User: The target is eukaryotic translation elongation factor 1 epsilon-1, and the binder is a 63-residue minibinder.

Target sequence: MAAAARPGVEELALLEKLLGLPRGNKYGVQGERKVPVLQTNNGPGLTGLMTIAAHLVKQAKKDQLLGSTAEEKAVVQQWLEYRVTQVDGGSSKEDTTTILKNLNIHLEDKVYLAGNTFTLADILMYYGLHHIMVDLTVQEKEKYLNVSRWFSHIQHYPGVRQHLSNVIFIKNRLYTNAH

Starting binder: QLFFFSREQLENLYDIARIYLKKARRGESLEPFVSELKIFGFDVDDEEFDVEEFIEEIEEYLQ

Structure prediction before any mutation:
Amino acid sequence: MAAAARPGVEELALLEKLLGLPRGNKYGVQGERKVPVLQTNNGPGLTGLMTIAAHLVKQAKKDQLLGSTAEEKAVVQQWLEYRVTQVDGGSSKEDTTTILKNLNIHLEDKVYLAGNTFTLADILMYYGLHHIMVDLTVQEKEKYLNVSRWFSHIQHYPGVRQHLSNVIFIKNRLYTNAH
Amino acid sequence: QLFFFSREQLENLYDIARIYLKKARRGESLEPFVSELKIFGFDVDDEEFDVEEFIEEIEEYLQ
């Protein structure tokens, strides 16, 4: 993959297309970390991946992606904060291991991060983890089985993956009537 | 109708279906899974969906 000059803005473009939003939003970046800024007509704009993504969901009138109950909304918010503070903020191998371990524990018997409901948390965590998952070995994918299941499911969710590379998850499963 | 889906998609749905089978055995509703299957393009009926049959159909197809 070619290095993106504005990776947060590129991710927001993926989200806009997933949400079915028309082109027209104008983006900039702020600071050395190139934090995305959605430019507005009359002010300083909306700053930050989490704030902008939530705004885009509302702009698309798909508010259910933010969670339906107060509890779901809190869980979604928690994972969006985790994406920004832990996934984007971490850089070491130990940070990566901690992320995968915590996510794997959370995803025990859950289809989505908020439980049974596909939300913005799944979308942004998928995009934020893609570079990690591309580089995992077969052994690491097996170690973090719940993360692998979740990631594979999200990457096949309609409209999500787009131009991102497909991460391969090899299943050693026999589907035969062996006797 | 499984013909229209890739092997990877069916393997993902197989894993998800097994999670919902466990949930159903604990008394949880399958309505969320049926709704998701419709999003993926399956022609399914809320009142007649049997997750065990769904799992078996995928196993047979992928063998």

Where do they meet?

Expert: The site spans a target helix bearing R149, S152, H153 and H156, with loops around V111, Y157 and Y175. Binder helix 1 supplies most contacts, helix 2 meets Y112, Y157 and P158, and helix 3 reaches Y175. Throughout, residues numbered above 100 are the target's and the rest are the binder's. All structures and effects on binding here are computed predictions, not laboratory measurements.

User: Binder I16 rests against V111, R149 and H153, while K22 grazes D109. Describe the change in predicted affinity resulting from I16L and K22R.

Expert: Predicted affinity holds steady. L16 keeps V111 and H153 but leaves R149, and R22 forms a salt bridge with D109. Only an improvement replaces the parent sequence, the best design so far, so neither swap is kept.

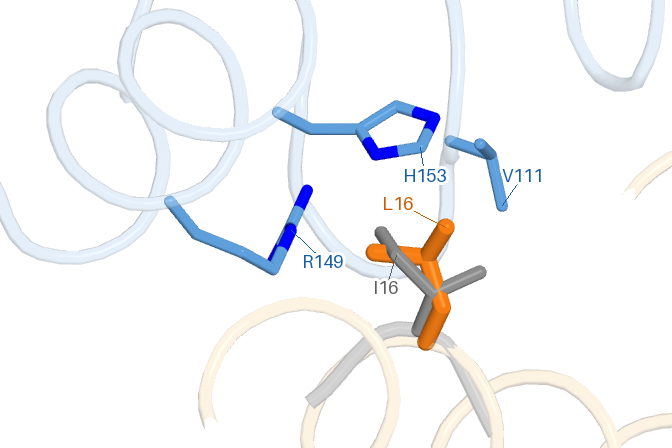
I16L beside V111, R149 and H153, with the old side chain gray, the new one orange and target residues blue. The close-ups each come from a single predicted structure, whose polar contacts are dashed; the text follows the consensus of the predictions, so the two can differ.

User: R26 brushes D109, and L62 lies against Y175. Do R26Q and L62E cost us anything in binding?

Expert: Yes, predicted binding drops, and the parent sequence stays. Neither new residue holds a contact, and Y14 also leaves Y175. Replacing leucine with a charge may loosen the nonpolar cluster around that target ring.

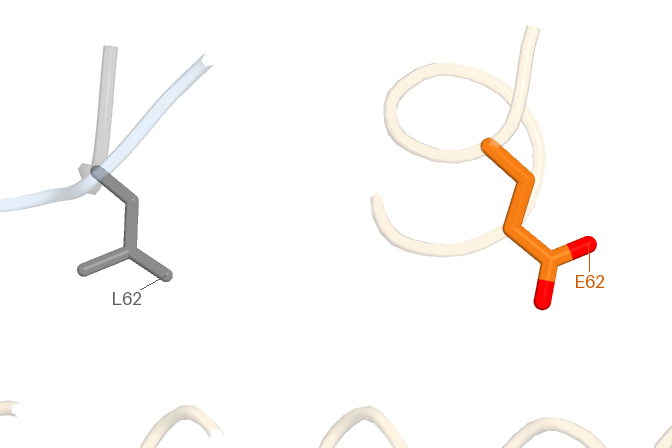
L62E, with the old binder laid onto the new pose and no target residue near enough to draw.

User: I19 touches R149, and F40 sits against H153, Y157 and P158. Would I19V with F40P disrupt binding?

Expert: Yes, modelled binding is weakened, so both are dropped. V19 touches V111 and R149, but P40 makes no lasting contact and neighboring I39 loses P158. Proline lacks a backbone NH and may distort helix 2.

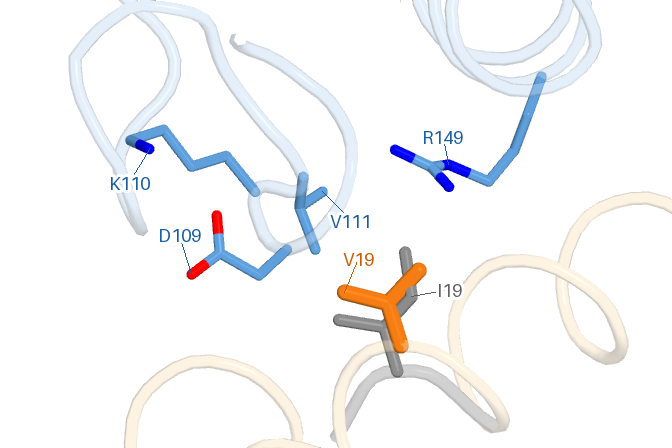
I19V with target D109, K110, V111 and R149.

User: E8, in helix 1, leans on H156 and hydrogen-bonds to it and N166. Describe the change in predicted affinity from E8S.

Expert: Predicted affinity rises, and this candidate becomes the parent sequence. S8 retains only the H156 hydrogen bond, while K22 gains a salt bridge with D109 and E36 a hydrogen bond to H153. A shorter polar side chain perhaps lets the binder settle more favorably.

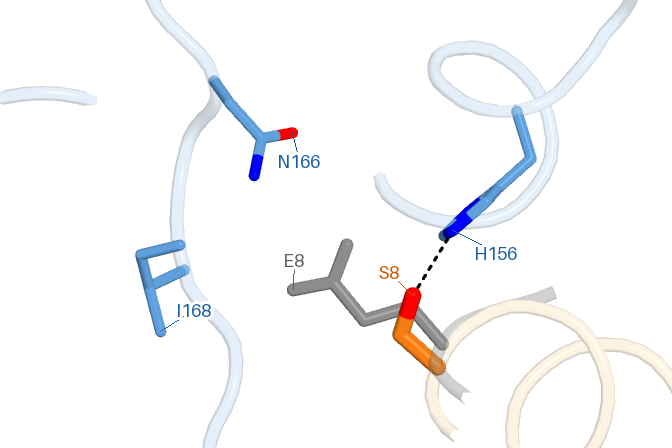
E8S with target H156, N166 and I168.

User: Y20, further along helix 1, now contacts V111. Does Y20F cost us anything?

Expert: Yes, a great deal of predicted binding, so tyrosine stays. F20 touches V111 and N116, but S8 loses its H156 bond and N12 switches its hydrogen bonds from H153 to S152. The local contacts don't explain why removing a hydroxyl costs so much.

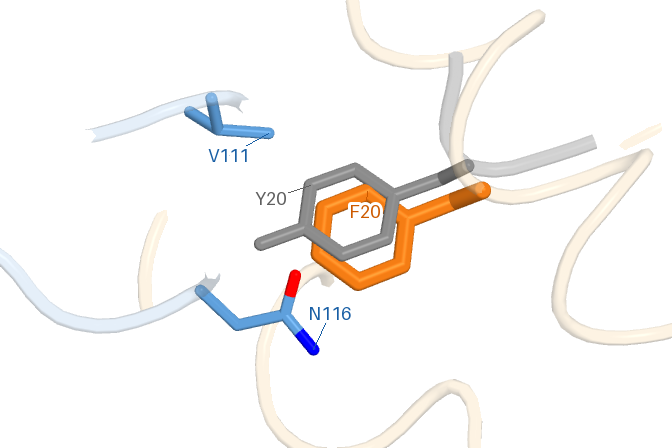
Y20F with target V111 and N116.

User: N12 lies against H153, hydrogen-bonding to its side chain and backbone. F40 touches H153, H156, Y157 and P158. Would N12G with F40L disrupt binding?

Expert: Yes, predicted binding is severely disrupted, and neither is kept. G12 has no stable contact, and L40 holds only Y157 and P158. Glycine removes hydrogen bonds and tends to destabilize helices, making it a plausible cause, though the swaps aren't separated.

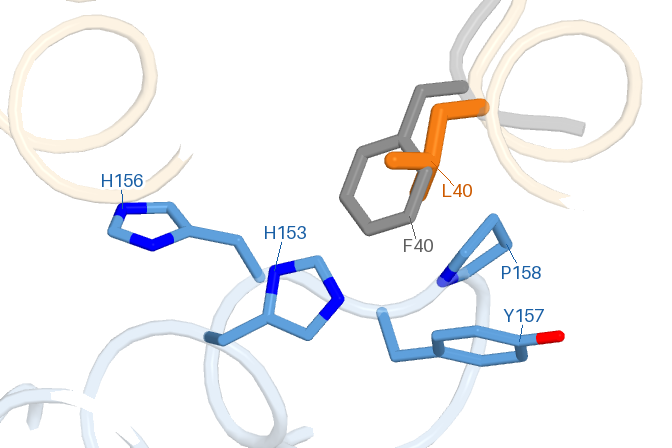
F40L with target H153, H156, Y157 and P158.

User: With N12 still on H153 and Y20 on V111, describe the effect of N12S and Y20W.

Expert: Predicted affinity rises, and both enter the parent sequence. S12 hydrogen-bonds to S152 and the H153 backbone, W20 spans V111 and N116, and E28 gains a bond to N116. Serine may suit the close approach to the target helix while the broad indole covers the loop, but neither can take sole credit.

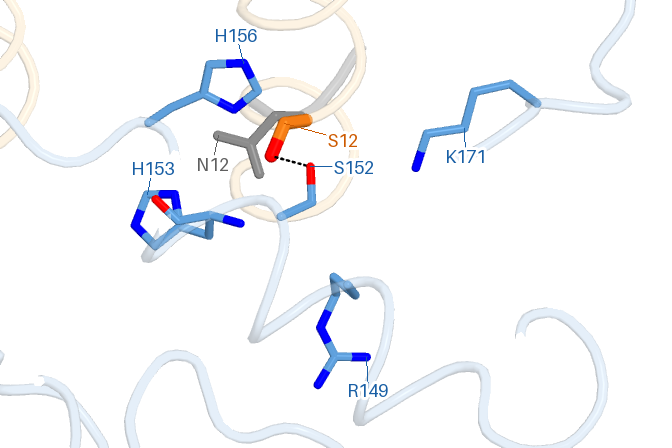
N12S with target S152, H153 and nearby residues.

User: Q9 touches H156, I39 meets Y157 and P158, and E60 has no regular partner. Do Q9H, I39V and E60R cost us anything?

Expert: No cost; predicted binding holds, and the parent sequence stands. H9 stays against H156 and adds a hydrogen bond through its own backbone, V39 keeps both partners, and R60 remains free. Losing the contacts of E11 with Y175 and F40 with H156 may offset the added bond.

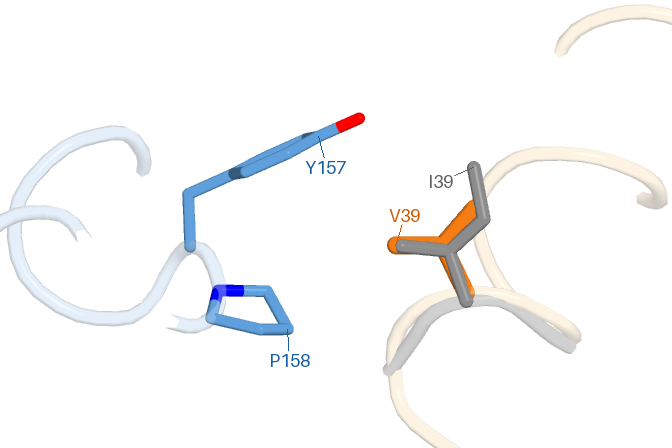
I39V with target Y157 and P158.

User: S12 bonds to S152 and H153, K23 bonds to N116, and Q63 skims Y175. Would S12H, K23H and Q63S disrupt binding?

Expert: Yes, modelled binding suffers badly, and the candidate is discarded. H12 bonds to H153 and presses against it and H156, H23 bonds to the D109 backbone, and S63 grazes N177. The binder shifts and loses the K22 salt bridge, possibly because histidine is too bulky at position 12.

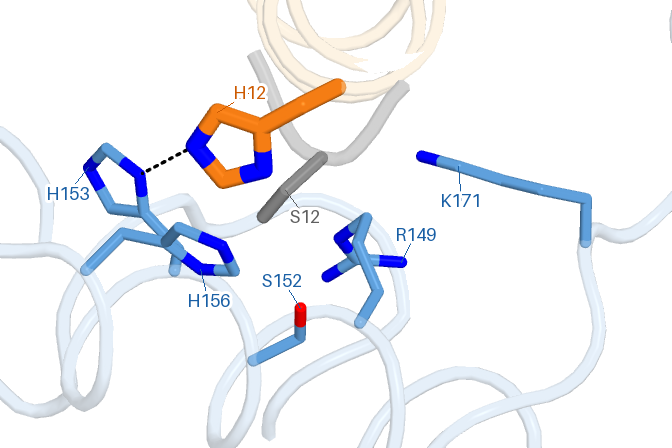
S12H with target S152, H153, H156 and nearby residues.

User: F4 is a loop residue without a stable contact. I16 touches V111, R149 and H153, and E36 rests on Y112 and hydrogen-bonds to it. Describe the effect of F4Q, I16V and E36D.

Expert: Predicted affinity rises, so all three are carried forward. Q4 stays unengaged, V16 keeps V111 and H153, D36 preserves both Y112 interactions, and P32 gains contact with N116. Shorter side chains at 16 and 36 might allow a closer fit, though individual contributions are unresolved.

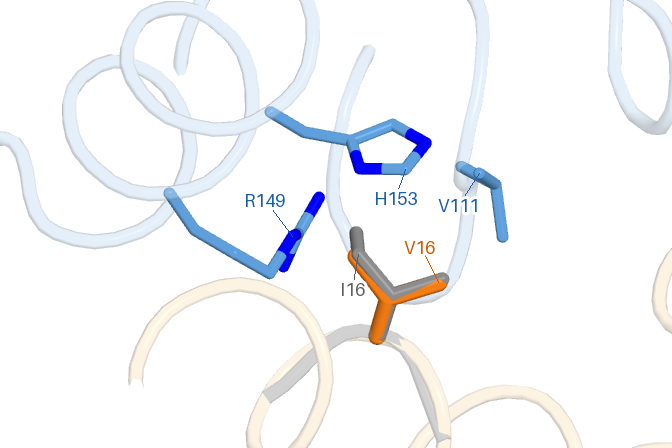
I16V with target V111, R149 and H153.

User: In helix 2, P32 meets N116, and F40 covers H153, H156, Y157 and P158. Do P32N and F40A cost us anything?

Expert: No, binding is predicted to hold, leaving the parent sequence unchanged. N32 still meets N116, while A40 only brushes P158. The phenyl ring seems less important than its contacts suggest.

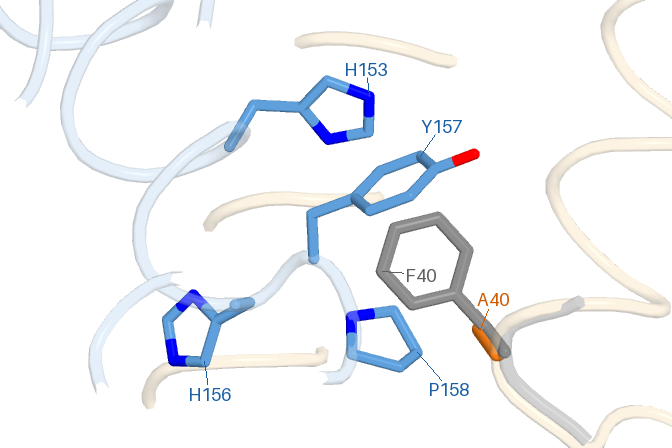
F40A with target H153, H156, Y157 and P158.

User: E52, in helix 3, has no persistent target contact. Would E52Q disrupt binding?

Expert: No, modelled binding looks undisturbed, and the swap is not adopted. Q52 is equally uninvolved, so this charge probably matters little to the interface.

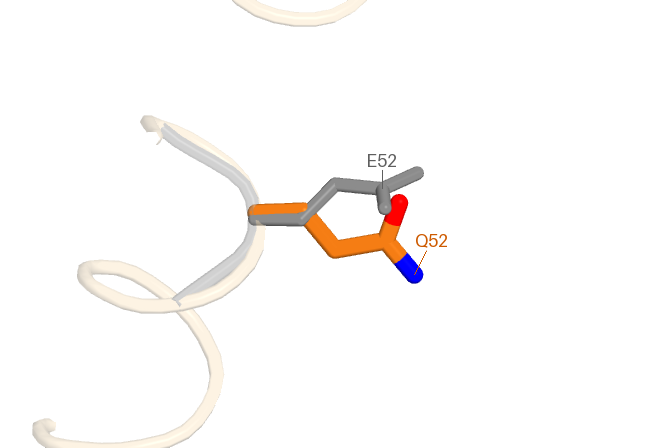
E52Q, with no target residue near enough to draw.

User: Y14 and E59 both lie against Y175, while R18 has no stable partner. Describe the effect of Y14A, R18L and E59S.

Expert: Predicted affinity holds steady, and the parent sequence remains. A14 still touches Y175, S59 hardly reaches it, and L18 stays off the target. Large side chains appear unnecessary at these positions.

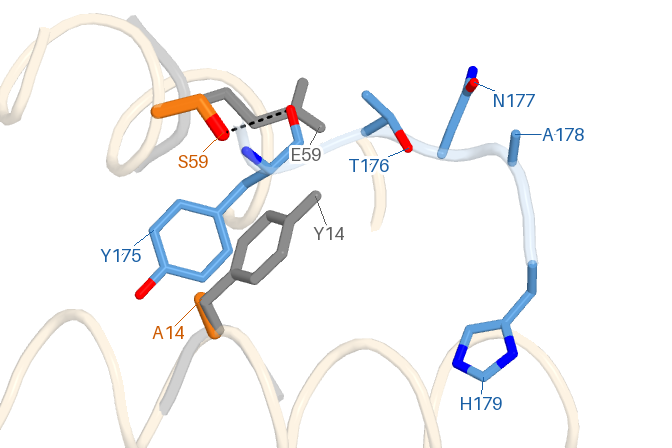
E59S and Y14A with the target loop from Y175 to H179.

User: E11 contacts K171 and Y175, V16 contacts V111 and H153, and W20 covers V111 and N116. Do E11I, V16T and W20Q cost us anything?

Expert: Yes, predicted binding declines, so none is kept. I11 retains only K171, T16 keeps its partners and adds a hydrogen bond to H153, and Q20 just skims V111. The K22 salt bridge also goes. Greater polarity around nonpolar V111 may contribute.

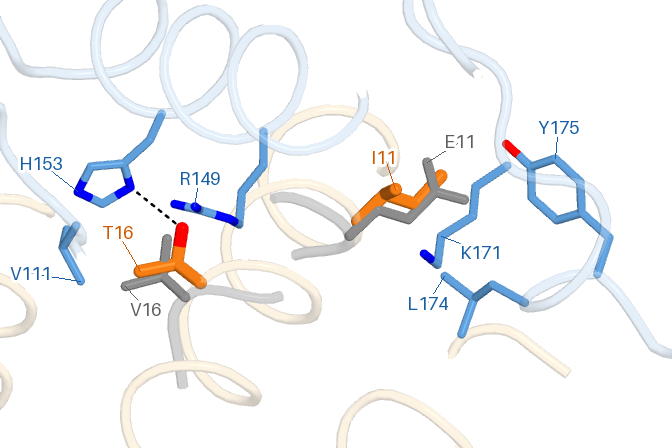
V16T and E11I with target V111, H153, K171, Y175 and nearby residues.

User: Y14 rests on Y175, R18 is free, and D36 bonds to Y112. Would Y14E, R18L and D36E disrupt binding?

Expert: Yes, predicted binding falls sharply, and the parent sequence stays. E14 and L18 hold no contacts. E36 bonds to Y112 and H153, but E28 and P32 lose N116. Since R18L is tolerated in an earlier candidate, suspicion falls on the charge at 14, the longer acid at 36, or both.

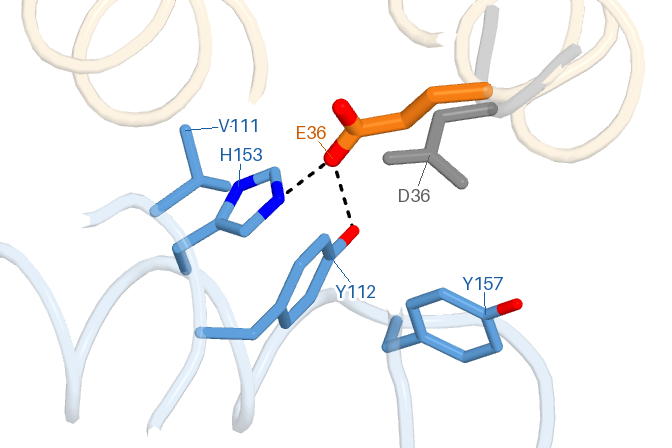
D36E with target V111, Y112, H153 and Y157.

User: L13 grazes H153, Y14 touches Y175, and V16 meets V111 and H153. Describe the effect of L13V, Y14R and V16N.

Expert: Predicted affinity falls, and the candidate is set aside. V13 loses contact, R14 only brushes K171, and N16 keeps both partners while bonding to H153. The binder moves, and S12 loses its hydrogen bonds. Charge at 14 or polarity at 16 could be unseating helix 1.

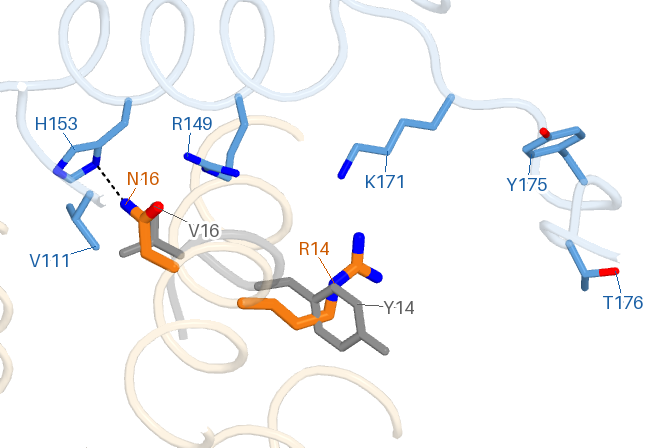
V16N and Y14R with target V111, H153, K171, Y175 and nearby residues.

User: R25 is unengaged, loop residue E28 bonds to N116, and F40 covers H153, H156, Y157 and P158. Do R25Q, E28Q and F40I cost us anything?

Expert: No cost is predicted, but no gain either, so none is adopted. Q25 stays free, Q28 skims N116, and I40 lightly touches H153 and P158. A new K23 bond to the D109 backbone may compensate for losing the K22 salt bridge.

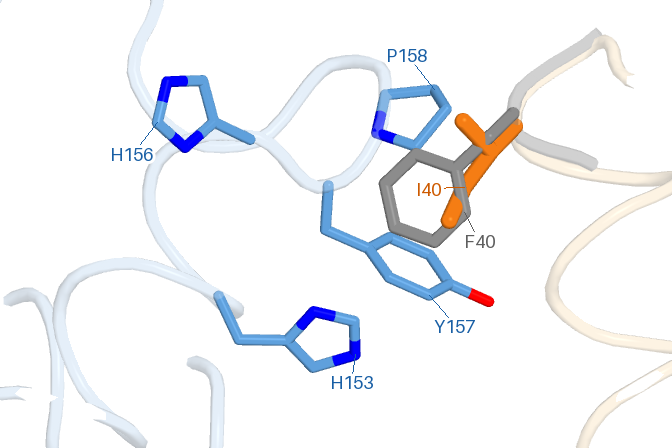
F40I with target H153, H156, Y157 and P158.

User: W20 lies across V111 and N116, while R25 and R26 lack stable contacts. Would W20V, R25Q and R26N disrupt binding?

Expert: No, computed binding looks undisturbed, and the parent sequence is retained. V20 only grazes V111, and Q25 and N26 are free. I19 loses D109 and V111, and K22 loses its salt bridge, while K23 bonds to the D109 backbone. These contacts don't explain why valine is tolerated here when phenylalanine fares so poorly in an earlier parent sequence.

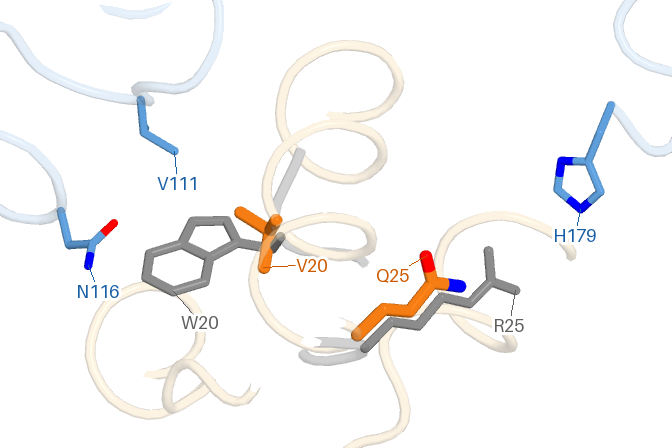
W20V and R25Q with target V111, N116 and H179.

User: Which candidate is best overall?

Expert: The one carrying F4Q, E8S, N12S, I16V, Y20W and E36D. It is predicted to bind far better than the start, with a confidently modelled interface.

Final binder: QLFQFSRSQLESLYDVARIWLKKARRGESLEPFVSDLKIFGFDVDDEEFDVEEFIEEIEEYLQ

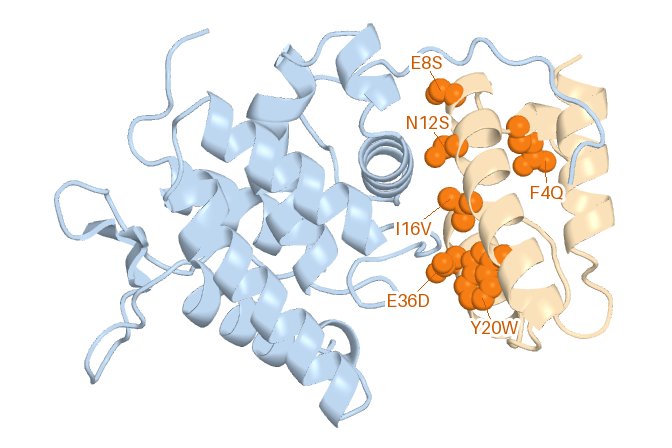
The whole final complex, with the target pale blue, the binder pale orange and side chains that differ from the start as orange spheres.

User: What does this target want from a binder?

Expert: The predictions favor small polar side chains facing the target helix: serine at 8 for H156, and at 12 for S152 and H153. They favor nonpolar residues at 16 and 19 near V111, and a short acid at 36 for Y112. Tryptophan suits position 20, although valine is tolerated. Of the gains, only E8S is isolated.

The best model also pairs D15 with K171, which no swap tests, and sets Y14 and L62 against Y175. Positions 39 and 40 cover Y157 and P158 but accept smaller nonpolar residues.

The predictions argue against Y20F and, less certainly because the swaps come in groups, against glycine or histidine at 12, polar residues at 16, charges at 14 or 62, and proline at 40.